Client: Which surface of the target does the binder cover?

Consultant: A set of strands and adjoining loops on an amino acid-binding protein, with a hydrophobic patch and several charged side chains. No binder here has been made or tested; structures and outcomes alike are computed.

Client: The target sequence is: MPVKQITVFLENKCGRLASVTRVIGDQGINIRAFSVADTTDFGILRLIVNEPDRAYEALRKANFTVRMTEVIAVQIPDRPGGLADVLDLMQEAGINIEYMYAFVAQVSGDALAVFRVENTRVAEQLMLGKGIKVLSGEEVYNL

The starting nanobody, numbered sequentially, is: QVQLQESGGGLVQAGGSLRLSCAASGNVEDIYNEGWYRQAPGKEREFVAAINVLGKLKYADSVKGRFTISRDNAKNTVYLQMNSLKPEDTAVYYCASNDGRYWGQGTQVTVSS

Predicted structure:
Amino acid sequence: MPVKQITVFLENKCGRLASVTRVIGDQGINIRAFSVADTTDFGILRLIVNEPDRAYEALRKANFTVRMTEVIAVQIPDRPGGLADVLDLMQEAGINIEYMYAFVAQVSGDALAVFRVENTRVAEQLMLGKGIKVLSGEEVYNL
Amino acid sequence: QVQLQESGGGLVQAGGSLRLSCAASGNVEDIYNEGWYRQAPGKEREFVAAINVLGKLKYADSVKGRFTISRDNAKNTVYLQMNSLKPEDTAVYYCASNDGRYWGQGTQVTVSS
């Protein structure tokens, strides 16, 4: 099962980030990972949470512009060159990365990173074939 | 990966109208804005119009009041309605998304006097 990401589009990003996290927090939902990016006109908040469907509906009901997208969660050795090694393998496998970001917490002493790629099933199989741990959605949500 | 495909270009007399279409395919959920750019021979590519995921519209001053951008979310298609066309609107029109991360191949618009 691929990991579900919530994407929130925020005009006037200041103050709105706090509002989004408050809506999620009021639902008792934990944030596992996040990333903030800017465009010309607005901010993009990307979230991995432990209850993605509930978070999506809460944000939609609070009148935020939200989407649900599919990403992979890849375990990264927490050592010098660990991320580079994984990125090299992805490049060698022809996996195009649209964006990436890190989880808040470690898994078994290693980092965990989110990757948005064209085909998550193919990327998962290629990474597993290279001996890289890729977490399922269920594993991510129950961290 | 997002693929963009323009259509609707052609030859038109000054004062006429054309509607350009930009159909998106692939991971369309990654698109957060879409727009039109144009490039006349020997000139730099210039911004024409854009629409973002929040519904905000932008137009270059040279086309305000004459061009209208719109989006059909069900078809993943963005349109550029071009009215009151002038010879200086002659260019290859490109669809682009995400501030120029993805580009179509372009469609020729030629406005004869």
């Amino acid at each position: 099962m691929p990991v579900k990401q919530i994407t929130v589009f925020l005009e006037n990003k200041c103050g709105r980030l706090a509002s989004v996290t408050r809506v999620i927090g009021d639902q008792g939902i934990n944030i596992r990972a996040f990333s903030v990016a800017d465009t010309t006109d607005f901010g993009i908040l990307r979230l991995i949470v432990n209850e993605p469907d509930r978070a999506y509906e809460a944000l939609r009901k609070a009148n935020f512009t939200v989407r649900m997208t599919e990403v992979i969660a890849v375990q990264i050795p927490d050592r010098p060159g660990g991320l580079a090694d994984v990125l090299d393998l992805m490049q060698e496998a022809g996996i195009n990365i649209e964006y990436m970001y890190a989880f808040v917490a470690q898994v078994s002493g290693d980092a965990l990173a989110v990757f948005r790629v064209e085909n998550t099933r193919v990327a998962e199989q290629l990474m597993l074939g290279k001996g890289i741990k890729v977490l399922s959605g269920e594993e991510v949500y129950n961290l | 990966q997002v693929q963009l495909q323009e259509s609707g270009g052609g030859l038109v007399q000054a004062g006429g109208s054309l509607r350009l279409s930009c159909a998106a395919s692939g991971n369309v959920e990654d698109i957060y804005n879409e727009g039109w750019y144009r490039q006349a021979p020997g000139k730099e590519r210039e911004f024409v119009a854009a629409i973002n995921v929040l519904g905000k519209l932008k137009y270059a001053d040279s086309v305000k009041g004459r061009f209208t951008i719109s989006r059909d979310n069900a078809k993943n298609t963005v349109y550029l309605q071009m009215n009151s066309l002038k010879p200086e609107d002659t260019a290859v029109y490109y669809c682009a998304s995400n501030d120029g991360r993805y580009w179509g191949q372009g469609t020729q618009v030629t406005v004869s006097s």

How does predicted affinity change with tryptophan in place of Tyr32 and glutamate in place of Asp99? In CDR1, Tyr32 rests on the target's Phe9, Thr39, Phe42 and Ile44; in CDR3, Asp99 hydrogen-bonds to target Thr40.

Consultant: Predicted affinity rises, and this mutant becomes the parent sequence. Trp32 covers the same patch with a larger ring, while the longer Glu99 also reaches Thr40's backbone. Either could be responsible.

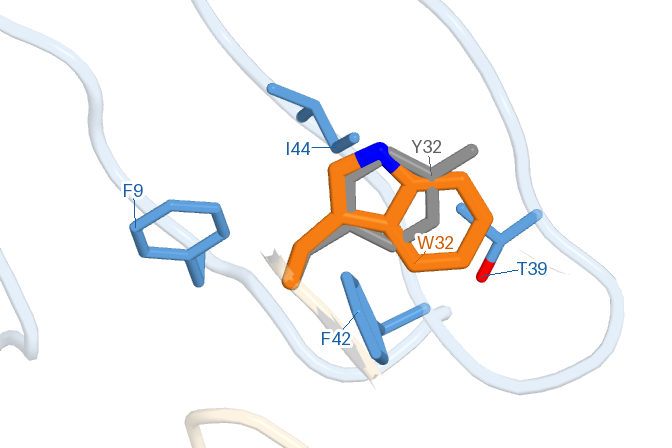
Tryptophan in place of Tyr32 beside Phe9, Thr39, Phe42 and Ile44, with the old side chain gray, the new orange and target residues blue. Here and below, any dashes link polar atoms that lie close in one sampled model; the text follows the consensus of the predictions, so the two can differ.

Client: What is your verdict on glutamine in place of Glu29, which touches target Thr69 and makes a backbone hydrogen bond to Arg67?

Consultant: Neutral; predicted binding is flat, so the parent sequence stays. The Thr69 contact goes, but the backbone bond survives and may matter more than the charge.

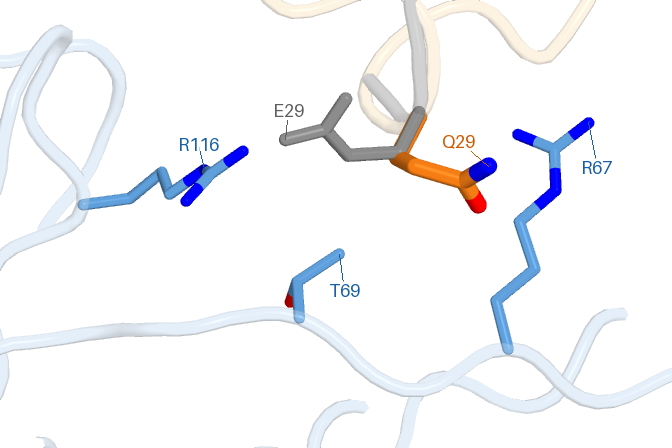
Glutamine in place of Glu29, near target Arg67, Thr69 and Arg116.

Client: Asn27 hydrogen-bonds to the backbone of target Glu118. Does leucine in its place make a stronger or weaker binder?

Consultant: A stronger one, as modelled, and we keep it. Leu27 lies against target Glu98 and Glu118, probably exploiting their nonpolar stems, and the binder's Gln1 gains backbone hydrogen bonds to both.

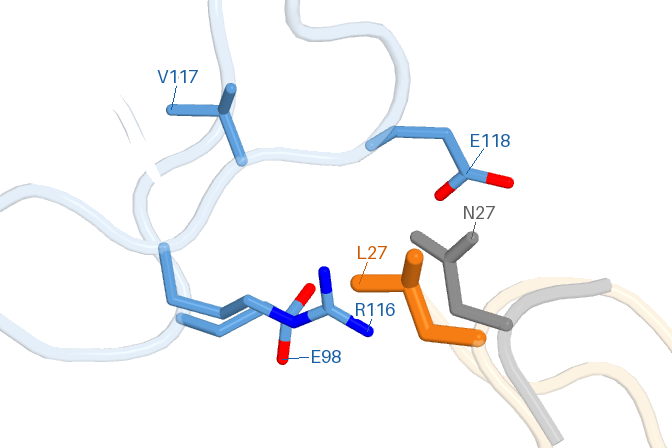
Leucine in place of Asn27, near target Glu98, Arg116, Val117 and Glu118.

Client: Is binding lower or higher with phenylalanine in place of Leu27, leucine in place of Asp30 and glycine in place of Val53? Leu27 has those glutamate contacts, Asp30 salt-bridges target Arg116, and Val53, in CDR2, touches target Phe9 and Phe42.

Consultant: Much lower, by prediction, with no reliable binding arrangement. Added bulk, lost charge or lost packing could each be responsible.

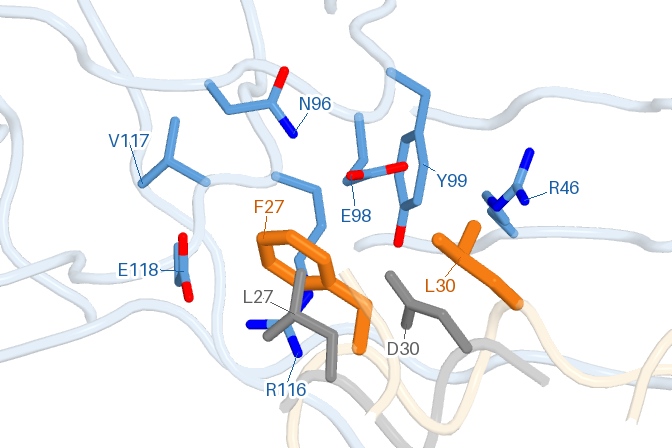
Phenylalanine in place of Leu27 and leucine in place of Asp30, near target Glu98, Arg116 and Glu118.

Client: What follows from leucine in place of Tyr102, which hydrogen-bonds to target Glu98?

Consultant: Predicted affinity falls. Leucine makes no lasting target contact, and the missing hydroxyl is the likely cost.

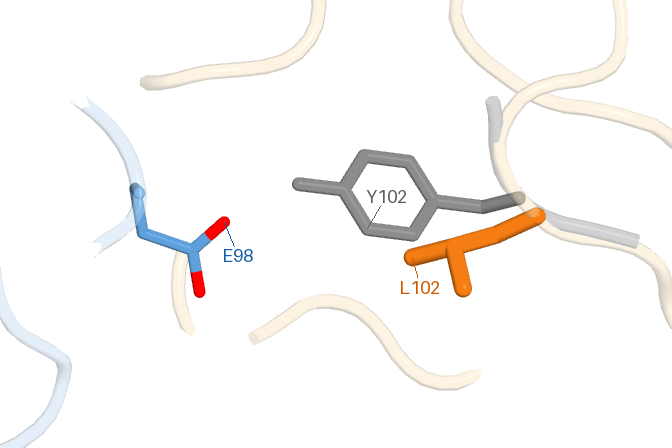
Leucine in place of Tyr102, with target Glu98.

Client: How would you judge glutamate in place of Asp30, the partner of target Arg116?

Consultant: Neutral; expected binding is level, and Asp30 stays. Glutamate keeps the salt bridge and adds a hydrogen bond to target Tyr99, but the binder's Gln1 loses its bond to Glu118. These may offset each other.

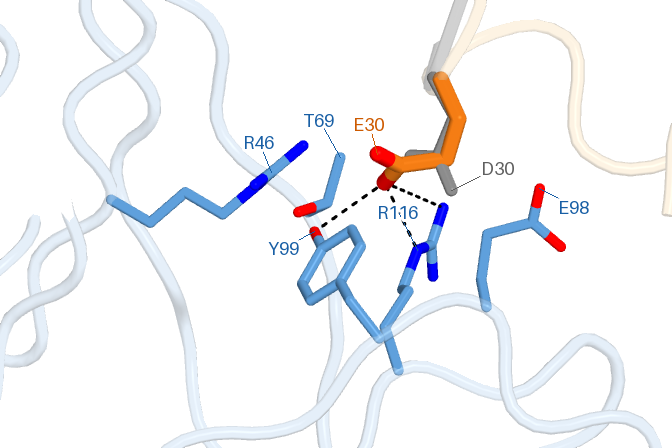
Glutamate in place of Asp30, near target Glu98, Tyr99 and Arg116.

Client: Take arginine in place of Gly26, isoleucine in place of Leu54 and tyrosine in place of Lys58. Gly26 grazes target Glu118; Leu54 meets Glu11, Phe42 and Thr65; Lys58 salt-bridges Asp41. Stronger or weaker?

Consultant: Far weaker in the prediction, which cannot place this mutant with confidence. Losing the lysine's charge may contribute, but no edit can be singled out.

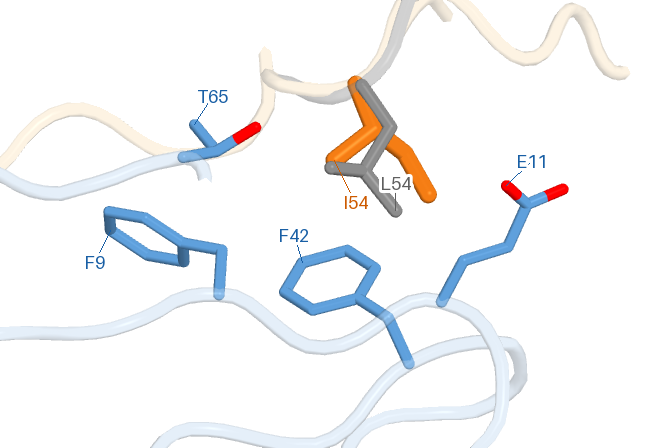
Isoleucine in place of Leu54, near target Phe9, Glu11, Phe42 and Thr65.

Client: Where does binding go with asparagine in place of Leu27, serine in place of Asp30 and aspartate in place of Glu99? The current residues hold the target's Glu98 and Glu118, Arg116, and Thr40, respectively.

Consultant: Much lower, as computed. Asn27 hydrogen-bonds to Glu98 and Arg116, but Ser30 cannot form the salt bridge and Asp99 loses Thr40. The binder's Tyr102 also releases Glu98, so the damage is probably shared.

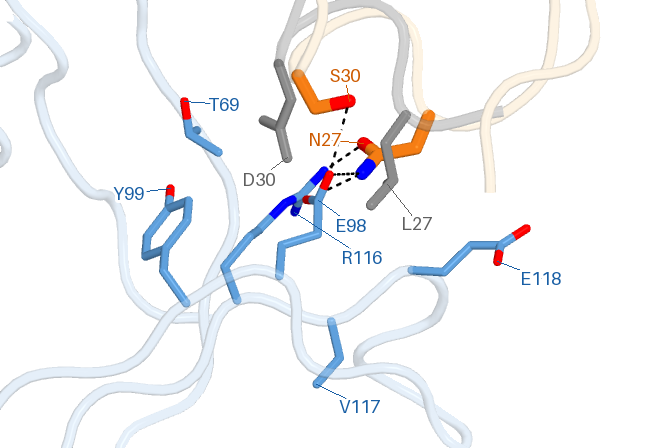
Asparagine in place of Leu27 and serine in place of Asp30, near target Glu98, Arg116 and Glu118.

Client: What happens with arginine in place of Ile31, glutamate in place of Asn33 and phenylalanine in place of Leu54? Ile31 makes a backbone hydrogen bond to target Arg67, Asn33 has no stable contact, and Leu54 meets target Glu11, Phe42 and Thr65.

Consultant: Predicted affinity rises, and all three enter the parent sequence. Arg31 keeps the backbone bond and Glu33 remains unengaged. Phe54 adds target Phe9 and Leu10 to leucine's contacts, making broader packing a plausible cause, though it isn't isolated.

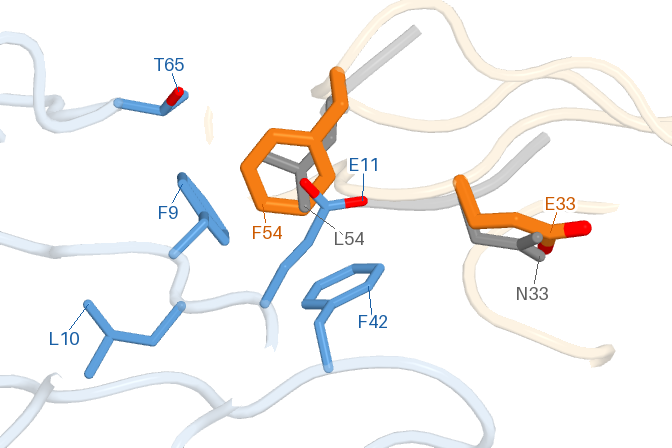
Phenylalanine in place of Leu54 and glutamate in place of Asn33, with target Phe9, Leu10, Glu11, Phe42 and Thr65.

Client: Your verdict on alanine in place of Val53 and lysine in place of Tyr102? Valine touches target Phe9 and Phe42, and tyrosine bonds to Glu98.

Consultant: Very unfavourable; predicted binding drops sharply, and no dependable complex emerges. Alanine offers the rings less surface, and lysine may not replace tyrosine despite complementing Glu98's charge.

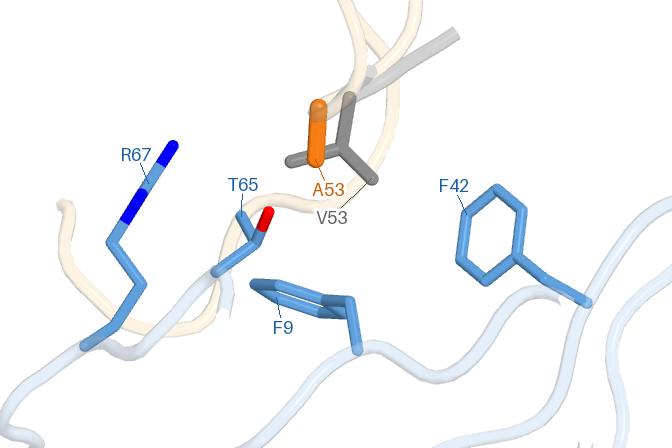
Alanine in place of Val53, near target Phe9, Phe42, Thr65 and Arg67.

Client: Asn52 sits against target Phe42. Is the mutant with glutamine in its place stronger or weaker?

Consultant: Much weaker, as modelled. Gln52 keeps Phe42 and hydrogen-bonds to target Asp41, but the binder shifts, and its Leu27 leaves Glu98 and Glu118. One extra methylene seems to disturb the distant contacts.

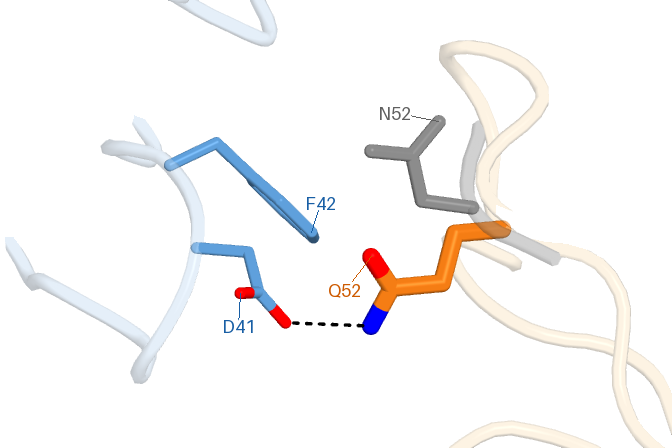
Glutamine in place of Asn52, with target Asp41 and Phe42.

Client: Lower or higher with aspartate in place of Glu29 and isoleucine in place of Phe54? Glu29 now salt-bridges target Arg67 and touches Thr69, while Phe54 spans Phe9, Leu10, Glu11, Phe42 and Thr65.

Consultant: Far lower, by prediction. Asp29 retains only the backbone bond to Arg67, and Ile54 loses Leu10 and Thr65. Both side chains may lack reach.

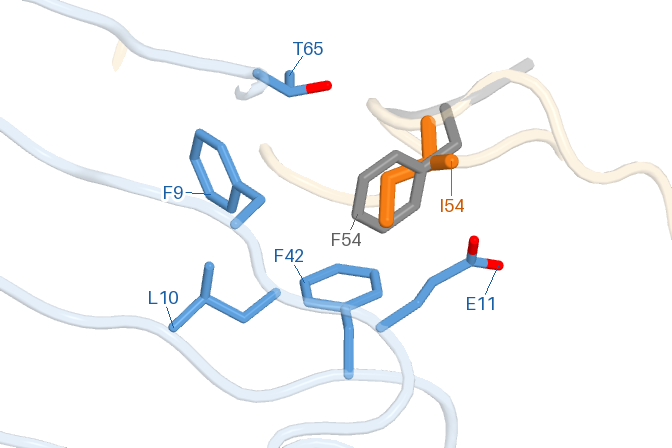
Isoleucine in place of Phe54, near target Phe9, Leu10, Glu11, Phe42 and Thr65.

Client: What is the effect of tyrosine in place of both Phe54, on that same patch, and Arg101, which salt-bridges target Glu98 and bonds to its backbone?

Consultant: Predicted affinity falls steeply. Tyr54 hydrogen-bonds to the target backbone at Phe9, Leu10 and Glu11, but Tyr101 only brushes Glu98. The lost salt bridge is a likely cost, although burying a hydroxyl could hurt too.

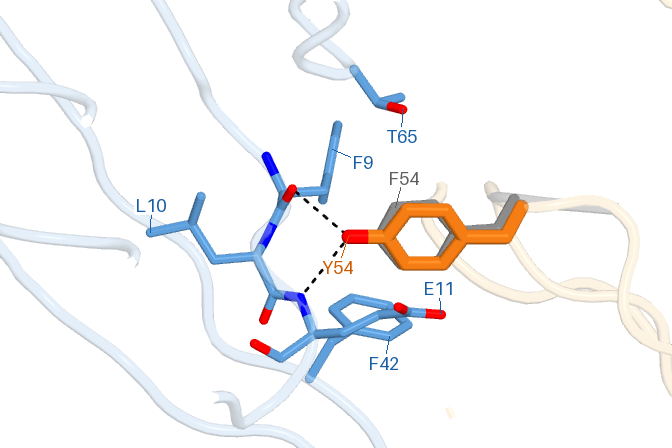
Tyrosine in place of Phe54, near target Phe9, Leu10, Glu11, Phe42 and Thr65.

Client: How do you rate tyrosine in place of Trp32, phenylalanine in place of Asn52 and leucine in place of Phe54? All three current residues touch target Phe42, and Trp32 and Phe54 also meet Phe9.

Consultant: Strongly unfavourable in the prediction. Leu54 loses target Leu10, while the other two keep their partners, so the contacts explain little. Two earlier edits are reversed, and position 52 may be crowded.

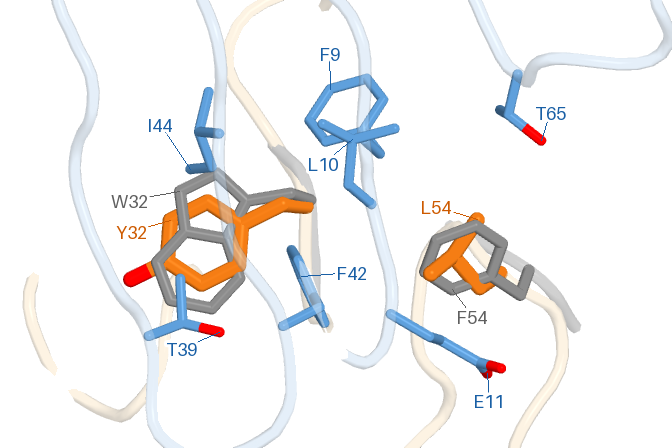
Leucine in place of Phe54 and tyrosine in place of Trp32, near target Phe9, Leu10, Phe42 and Ile44.

Client: Stronger or weaker with lysine in place of Gly26, which skims target Glu118?

Consultant: Much weaker, as computed. Lysine finds no steady partner, and the binder's Gln1, Leu27 and Arg101 each lose an interaction with target Glu98. The loop may need glycine's flexibility or small size.

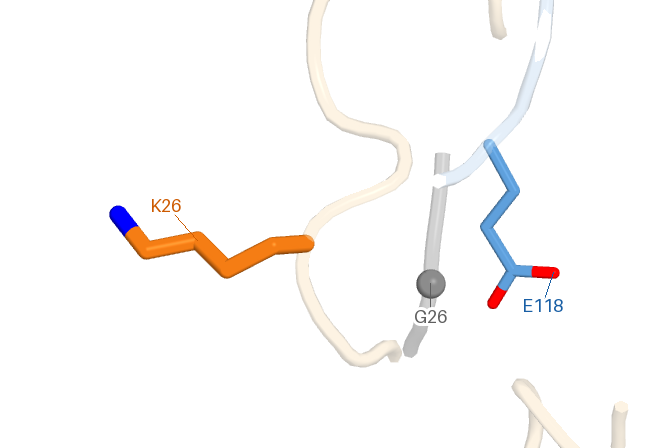
Lysine in place of Gly26, with target Glu118.

Client: Which design is best overall?

Consultant: The parent sequence carrying Leu27, Arg31, Trp32, Glu33, Phe54 and Glu99. It has a confidently modelled interface and is predicted to bind far better than the start: QVQLQESGGGLVQAGGSLRLSCAASGLVEDRWEEGWYRQAPGKEREFVAAINVFGKLKYADSVKGRFTISRDNAKNTVYLQMNSLKPEDTAVYYCASNEGRYWGQGTQVTVSS

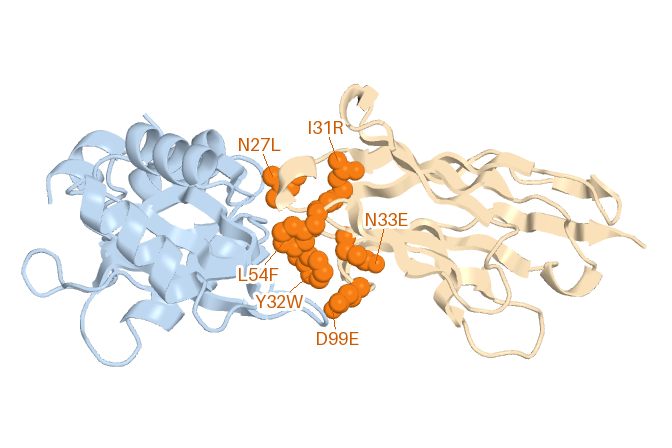
The final complex, with the target pale blue, the binder pale orange and changed side chains as orange spheres.

Client: What does this target want from a binder?

Consultant: The predictions favour large aromatics at binder positions 32 and 54, with Val53 and a compact Asn52, over the target's Phe9 and Phe42 patch. Around target Glu98, they favour leucine at 27 for packing, Arg101 for charge and Tyr102 for hydrogen bonding. Elsewhere, they favour an acid at 30 facing Arg116, Glu99 reaching Thr40, Lys58 facing Asp41, and backbone bonds from 29 and 31 to Arg67.

They argue against enlarging Gly26 or Asn52 and against replacing Tyr102 with leucine. Shrinking 53 or 54 and removing salt bridges also look risky, though that evidence comes from combined edits.